# Substitutions in a nanobody designed against a bacterial glycosyltransferase

The target was a bacterial glycosyltransferase involved in cell wall biogenesis: MHTNLDKIKLTVITPVFNGEAFIEGCLQNVIEQNCPFAEHLIVDGGSKDKTVKILEDYSKKHSHIRFISENDNGQSDAMNKGIKMAKGDIISFLNVDDIYSYSFSKNLK

The starting nanobody, numbered sequentially rather than by an antibody scheme, was: QVQLVETGGGLVQAGGSLRLSCAASGRAISDLDVAWFRQAPGTEREFVALIFWDDETLYADSVKGRFVISRDNDKNMAYLQMNSLKSEDTAIYYCGARLANPAHITLNPEDYDYWGQGTQVTVSS

This is the structural model for those sequences.
């Protein structure tokens, strides 16, 4: 169903901890993909820096961005929460310090 | 301004059940994300269960399958049905709320703006 655009929902999951240096670039990378059936779900593992504030600001402006806040969990716990709360049928993972091409573009992997 | 009042706490034997209620006023509960937290002596407030404005729910692993969070928008109430209670469930239970934010799922007590005064649940063996 990937070629039938009215049915595909993608969730891009990004775990983050104290990622203020990277999170904005990561969010912008996914925004620039301009994929109308995608959401970006950031799973914050209890950041103490500006990460959560940045997430709050971006999620107010961009309806495809959601985030989970939970203190004192490791990255594997954050990933499990992300998978559980994902709205998409298809899951893709994007590390906070990586770049991502639009959707699953094989040309940019 | 949102006010929350918990009721339903008490003493119960292990294996028993108890239902907590959280009465909201000042704003419709349908505008809120509502969560239960608990705190045992000497510990920090621990997430128990969350019901979102759209009735999705999330539970702590320690209570999953035993506790059920629900709400009644017409009565402006949230509930926590606690079954198969264990001594480890002994705590003060707090109802917390925040204005619904579809973009932000949070299990952290510091993200909740409105709190009840708490109700004691004691589970004896």
């Amino acid at each position: 169903m990937h070629t039938n655009l009215d049915k595909i929902k993608l969730t891009v999951i990004t775990p983050v901890f104290n990622g203020e240096a990277f999170i904005e670039g990561c969010l912008q990378n996914v925004i620039e993909q301009n994929c109308p059936f995608a959401e970006h779900l950031i799973v914050d593992g209890g950041s103490k820096d500006k990460t959560v504030k940045i997430l709050e600001d971006y999620s107010k402006k961009h309806s495809h961005i959601r985030f989970i806040s939970e203190n004192d969990n490791g990255q594997s716990d954050a990933m499990n929460k992300g998978i559980k709360m994902a709205k998409g049928d298809i899951i893709s993972f994007l590390n906070v310090d990586d770049i991502y091409s639009y959707s699953f573009s094989k040309n940019l992997k | 301004q949102v006010q929350l009042v918990e009721t339903g706490g008490g003493l119960v034997q292990a294996g028993g059940s108890l239902r907590l209620s959280c009465a909201a006023s000042g704003r419709a509960i349908s505008d809120l994300d509502v969560a239960w937290f608990r705190q045992a002596p000497g510990t920090e407030r621990e997430f128990v269960a969350l019901i979102f404005w759209d009735d999705e729910t999330l539970y702590a692993d320690s209570v999953k399958g035993r506790f059920v969070i629900s709400r009644d928008n017409d009565k402006n109430m949230a509930y926590l049905q606690m079954n198969s209670l264990k001594s480890e469930d002994t705590a003060i239970y707090y109802c917390g709320a925040r204005l619904a934010n579809p973009a932000h799922i949070t299990l952290n007590p510091e993200d909740y703006d409105y709190w009840g005064q708490g109700t004691q649940v004691t589970v004896s063996s």

All structures and binding changes described here were computed by a model, and none was measured.

1. The first candidate carried L58I in CDR2, where the leucine lay against the target's K84. On assessment, the binder was predicted to underperform the starting design. The model could not place it reliably, so its contacts were unknown. Isoleucine is as large and hydrophobic as leucine but branches closer to the backbone, which suggested that shape mattered here.

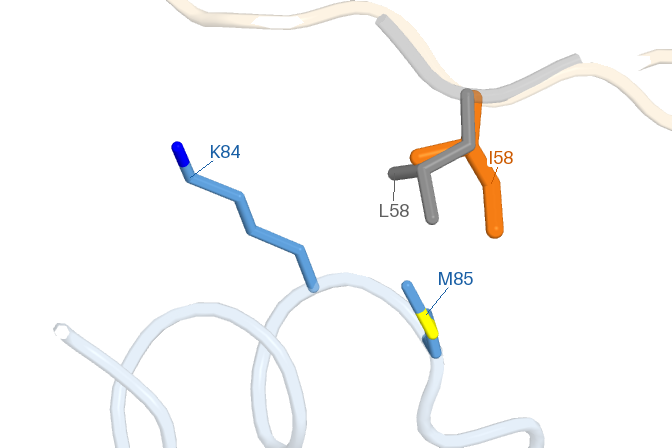
L58I near target K84 and M85, with the old side chain in gray, the new one in orange and target residues in blue. The close-ups each come from a single predicted structure, whose polar contacts are dashed; the text goes by what most predictions agree on, which may be fewer bonds.

2. A103G removed the methyl group from a CDR3 alanine whose backbone hydrogen-bonded to that of target F67. The predicted consequence was greatly weakened binding, and no dependable bound structure emerged. Glycine can make the same backbone bond, so the cost may have come from a more flexible loop or from losing the small nonpolar side chain.

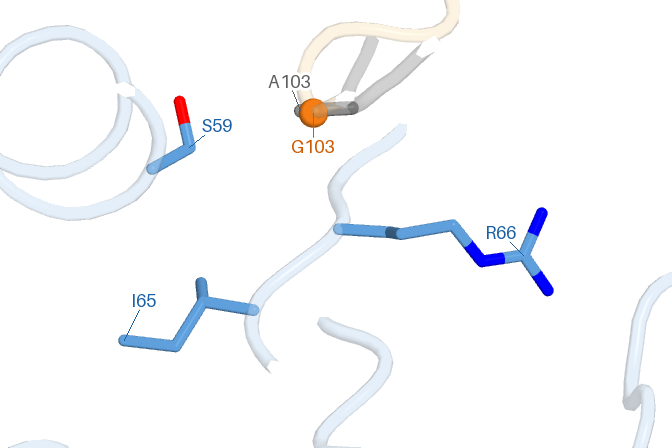
A103G with target S59, I65 and R66.

3. I105K put a positive charge into CDR3. The isoleucine had made backbone hydrogen bonds with F67 and S69 on a target strand, while resting on target I68 and M85. This variant was predicted to lose much of its affinity. Its placement was uncertain, but those hydrophobic neighbours would probably offer a lysine little compensation for giving up its water.

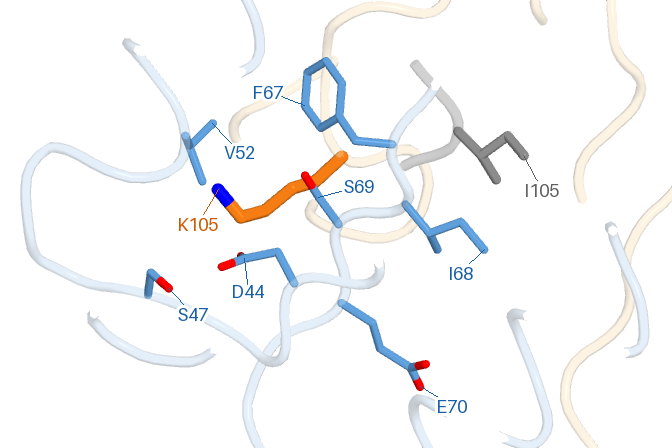
I105K overlaid on the earlier design's pose, near target F67, I68, S69 and E70.

4. I105D replaced the same isoleucine, seated on target I68 and M85, with a short acidic residue. The substitution was expected to leave the binder far less able to bind than the starting design. The model settled on no clear pose. With either charge faring badly, the likely requirement was for a nonpolar side chain.

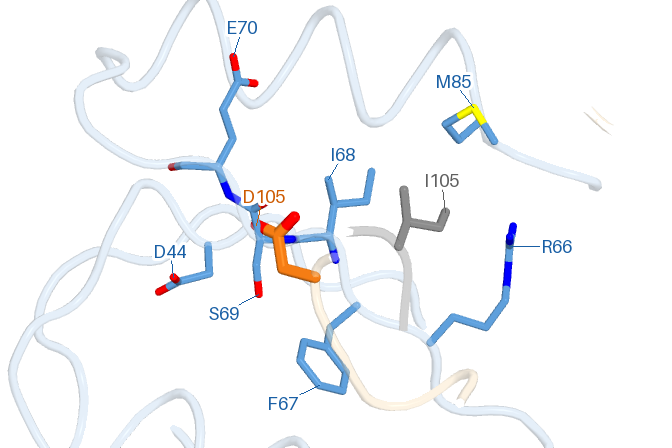
I105D superimposed on the earlier design's pose, with target F67, I68, S69 and M85.

5. D111Y exchanged a CDR3 aspartate that only grazed target S69 for a large aromatic residue. With it introduced, what we saw in the prediction was much looser binding, with no trustworthy pose. So slight a contact did not explain the loss, though the aspartate may have helped to hold the loop's conformation.

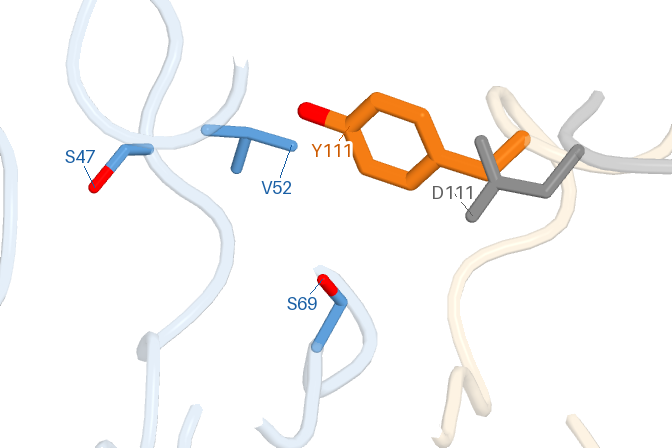
D111Y beside target S47, V52 and S69.

6. F52W enlarged a CDR2 ring that sat against target M85. Once assessed, this candidate fell far below the starting design in predicted binding. Its interface could not be modelled with confidence. One plausible reading was that the space beside M85 could not take the larger indole.

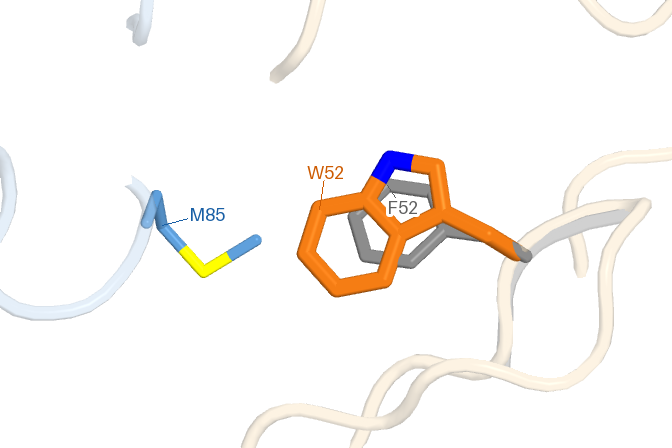
F52W laid onto the earlier design's pose, next to target M85.

7. A103Y placed a phenol ring on the CDR3 residue whose backbone paired with target F67. The computed consequence was weakened binding relative to the starting design. There was no reliable structure to inspect, but a broad, rigid ring may have been hard to accommodate so close to the paired backbones.

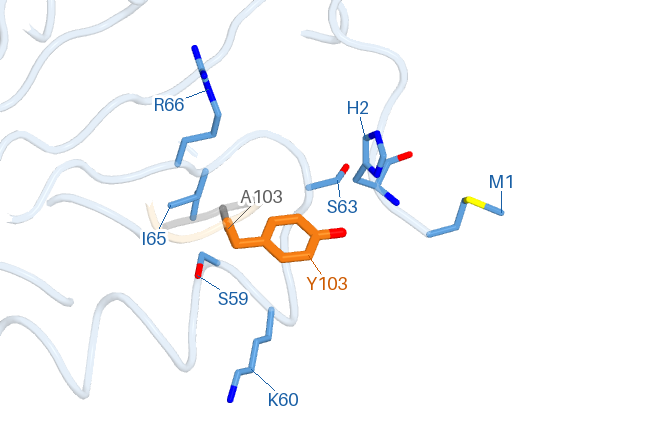
A103Y among target residues including S59, K60, S63, I65 and R66.

8. I105L changed only the branching of the side chain lying on target I68 and M85. The variant lost affinity in the model, and its pose was left in doubt. The penalty was smaller than for lysine or aspartate, suggesting that hydrophobicity met part of the need. Isoleucine's shape, or its preference for an extended backbone, probably supplied the rest.

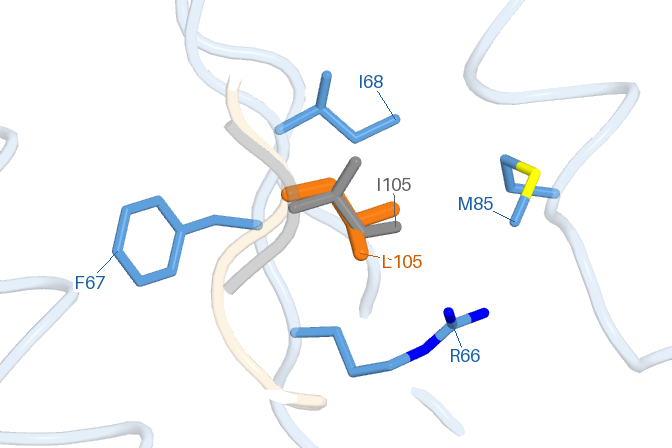
I105L with target R66, F67, I68 and M85.

9. L107M altered a CDR3 leucine that hydrogen-bonded to target S69, backbone to backbone, and leaned on target E70 and K81. The substitution was predicted to leave the binder better able to bind, and this candidate replaced the starting design as the best design so far. Methionine kept the same partners, so the contacts alone did not explain the gain. Its longer, flexible chain may have settled more comfortably along the aliphatic parts of E70 and K81.

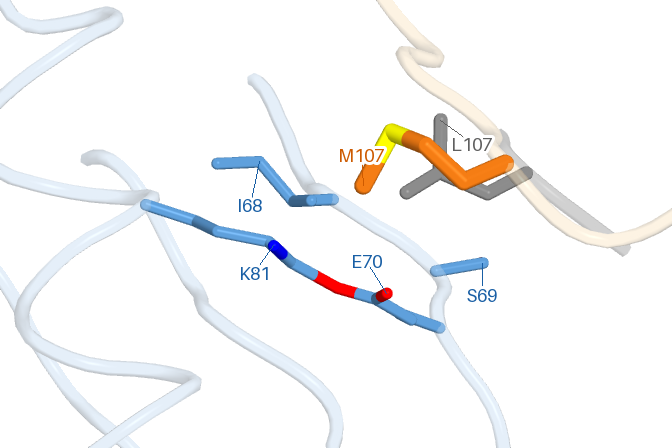
L107M with target I68, S69, E70 and K81.

10. On the L107M background, I105Q put a neutral amide where isoleucine had covered target I68 and M85. Introducing it gave much looser predicted binding and no convincing pose. Avoiding a charge was apparently not enough, since an amide also needs hydrogen-bonding partners that these hydrophobic side chains were unlikely to provide.

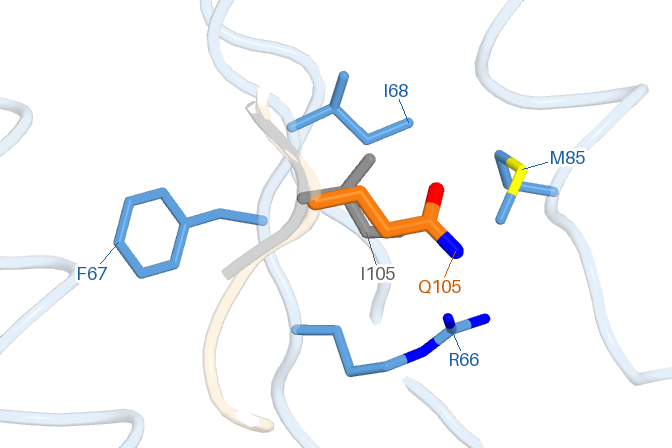
I105Q overlaid on the earlier design's pose, with target R66, F67, I68 and M85.

11. M107S shortened the new methionine, which lay along target E70 and K81, to a small polar residue. In the modelled comparison, the binder underperformed the best design so far. Serine kept the backbone bond to target S69 but lost the packing, and the binder's N108 also lost its contact with target E70 and its hydrogen bonds to N71. A long side chain at 107 therefore seemed to steady its neighbour as well, and methionine stayed.

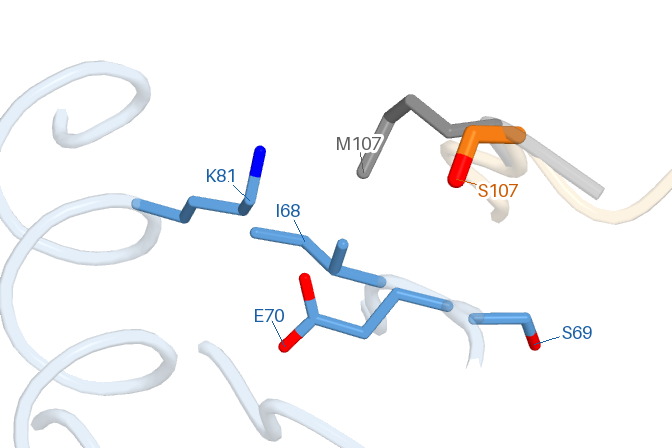
M107S beside target I68, S69, E70 and K81.

12. L58T introduced a smaller, partly polar residue in CDR2, where the leucine in the best design so far rested on target M85. The predicted result was sharply weakened binding, and the nanobody could not be positioned with any certainty. Threonine branches early, like isoleucine, and has less nonpolar surface, so it probably lacked both the reach and the chemistry for this contact.

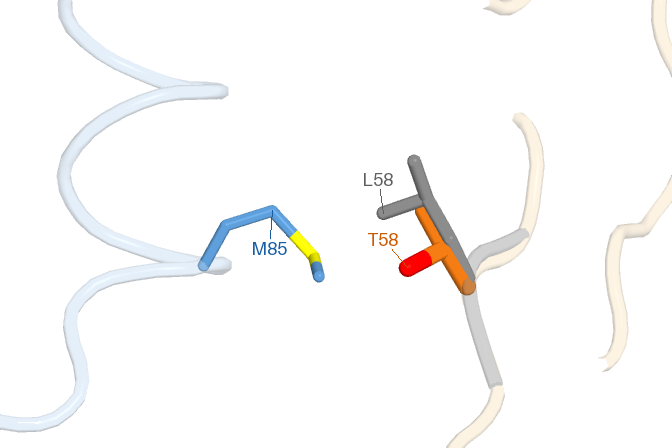
L58T superimposed on the earlier design's pose, near target M85.

13. H104L replaced a CDR3 histidine that lay against target F67 and S69 and hydrogen-bonded to the latter. This variant suffered a large loss of computed affinity, and its bound arrangement remained unresolved. A leucine side chain offers neither a flat ring nor a hydrogen-bonding group, and either absence could have been responsible.

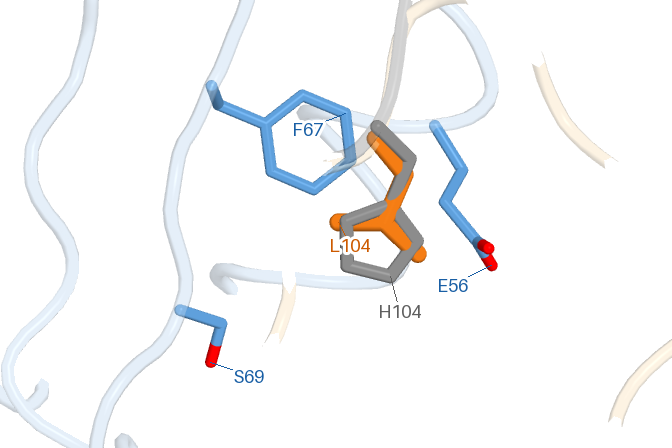
H104L with the target's E56, F67 and S69.

14. L58S put serine in place of the leucine contacting target M85. It was expected to leave the binder much less able to bind than the best design so far. The serine only brushed target K81, and the binder's F52 also came away from M85, although its M107 picked up a contact with target I68. Leucine at 58 thus appeared to help seat CDR2 on this helix of the target.

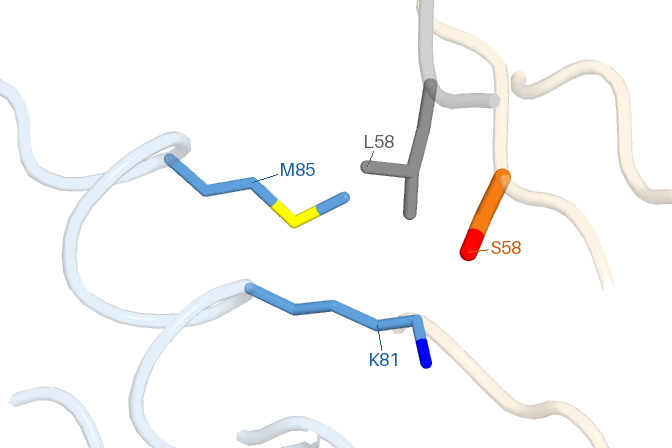
L58S near target K81 and M85.

15. E110Y swapped a CDR3 glutamate, hydrogen-bonded to target N71, for an aromatic residue. With this substitution in place, the model showed looser binding than for the best design so far. Tyrosine gave up the bond and made only a glancing contact with target K48, while the binder's N108 lost its packing on target E70 and its bonds to N71. The polar contacts around N71 probably supported one another.

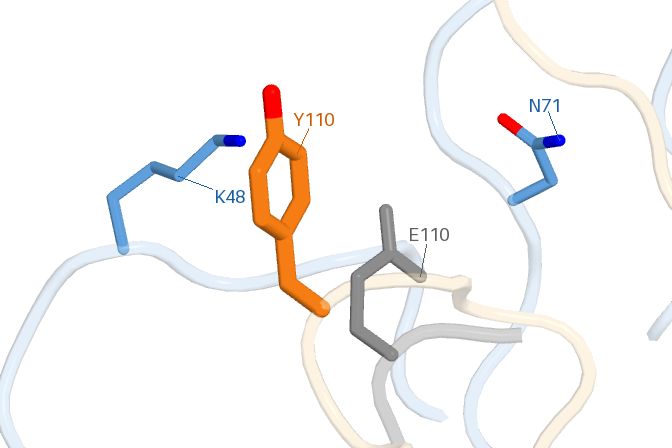
E110Y with target K48 and N71.

16. F52L replaced the CDR2 ring against target M85 with a smaller aliphatic side chain. On assessment, the binder was predicted to outperform the best design so far, and F52L was carried forward with L107M. Leucine scarcely reached M85, but the binder's E56 now packed there. Its N108 lost contact with target E70 and a hydrogen bond to N71. Taken with the tryptophan result, this suggested that less bulk at 52 let the rest of CDR2 settle against the helix.

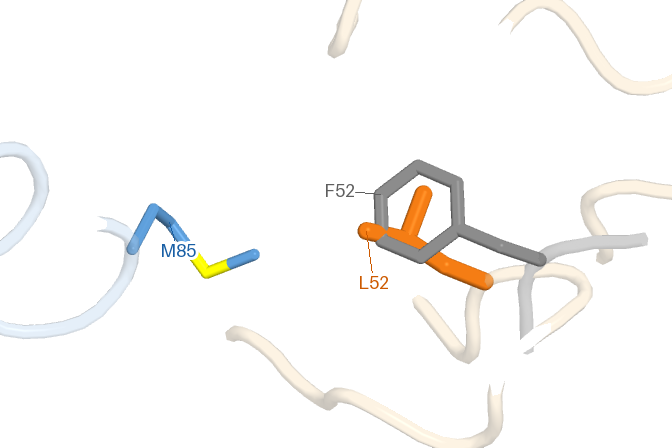
F52L next to target M85.

17. D111E added a methylene to the CDR3 aspartate that lightly touched target S69. The modelled consequence was weakened binding compared with the design carrying F52L and L107M. The glutamate came close to the target's own E56, and the binder's H104 stopped packing against S69, though its T57 gained a backbone hydrogen bond to target K84. Charge repulsion probably contributed, but the earlier loss with neutral tyrosine suggested that aspartate's short length also suited the loop.

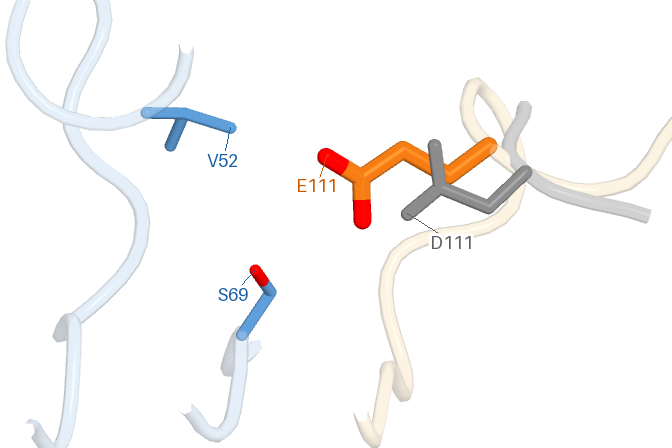
D111E near target V52 and S69.

18. A103M gave a long, flexible side chain to the alanine position whose backbone paired with target F67. When it was introduced, what we saw was tighter predicted binding than for the best design so far, and the substitution was kept. Methionine preserved the backbone bond and reached target S59 and S63. The binder's T57 gained a backbone hydrogen bond to target K84, and its N108 recovered the lost contacts with E70 and N71. Methionine could presumably bend onto a surface that alanine could not reach and tyrosine fitted poorly.

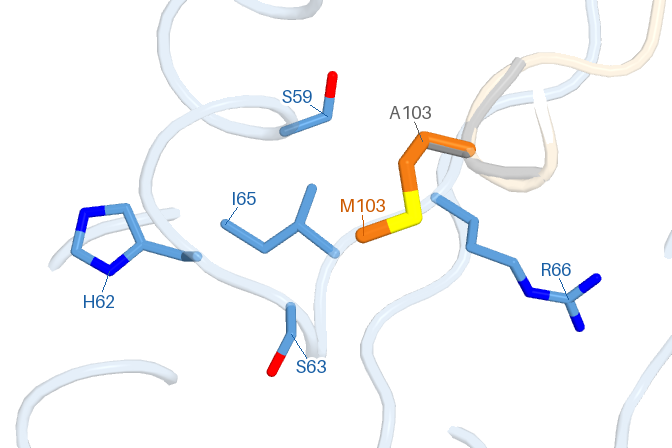
A103M with target S59, H62, S63, I65 and R66.

The best design overall combined F52L, A103M and L107M. It was predicted to bind far better than the starting nanobody, and its interface was modelled with confidence.

Its sequence was: QVQLVETGGGLVQAGGSLRLSCAASGRAISDLDVAWFRQAPGTEREFVALILWDDETLYADSVKGRFVISRDNDKNMAYLQMNSLKSEDTAIYYCGARLANPMHITMNPEDYDYWGQGTQVTVSS

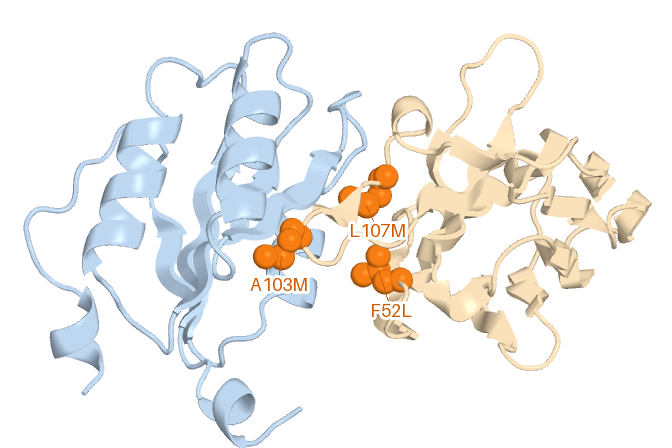
The final complex, with the target in pale blue, the binder in pale orange and the side chains changed by F52L, A103M and L107M as orange spheres.

For this target, the predictions favored a CDR3 running along the strand that holds F67 and S69, with backbone hydrogen bonds from binder positions 103, 105 and 107. Each needed its own kind of nonpolar side chain. Isoleucine suited 105, over target I68 and M85, and even leucine was a poorer choice. Flexible methionine did best both at 103, toward target S59 and S63, and at 107, along target E70 and K81. Around these, the predictions favored keeping the binder's polar residues: H104 against target F67 and S69, E110 bonded to target N71, and the short D111. The binder's N108 also bonded to N71, though it was never varied.

In CDR2, which met the target helix bearing K81, K84 and M85, the predictions favored leucine at both 58 and 52, apparently for nonpolar reach at the first and modest bulk at the second. The changes to avoid were charged or polar residues at 105, small polar ones at 58 or 107, early branching at 58, glycine at 103, leucine at 104, a longer acid at 111, and large aromatic replacements at 52, 103, 110 or 111.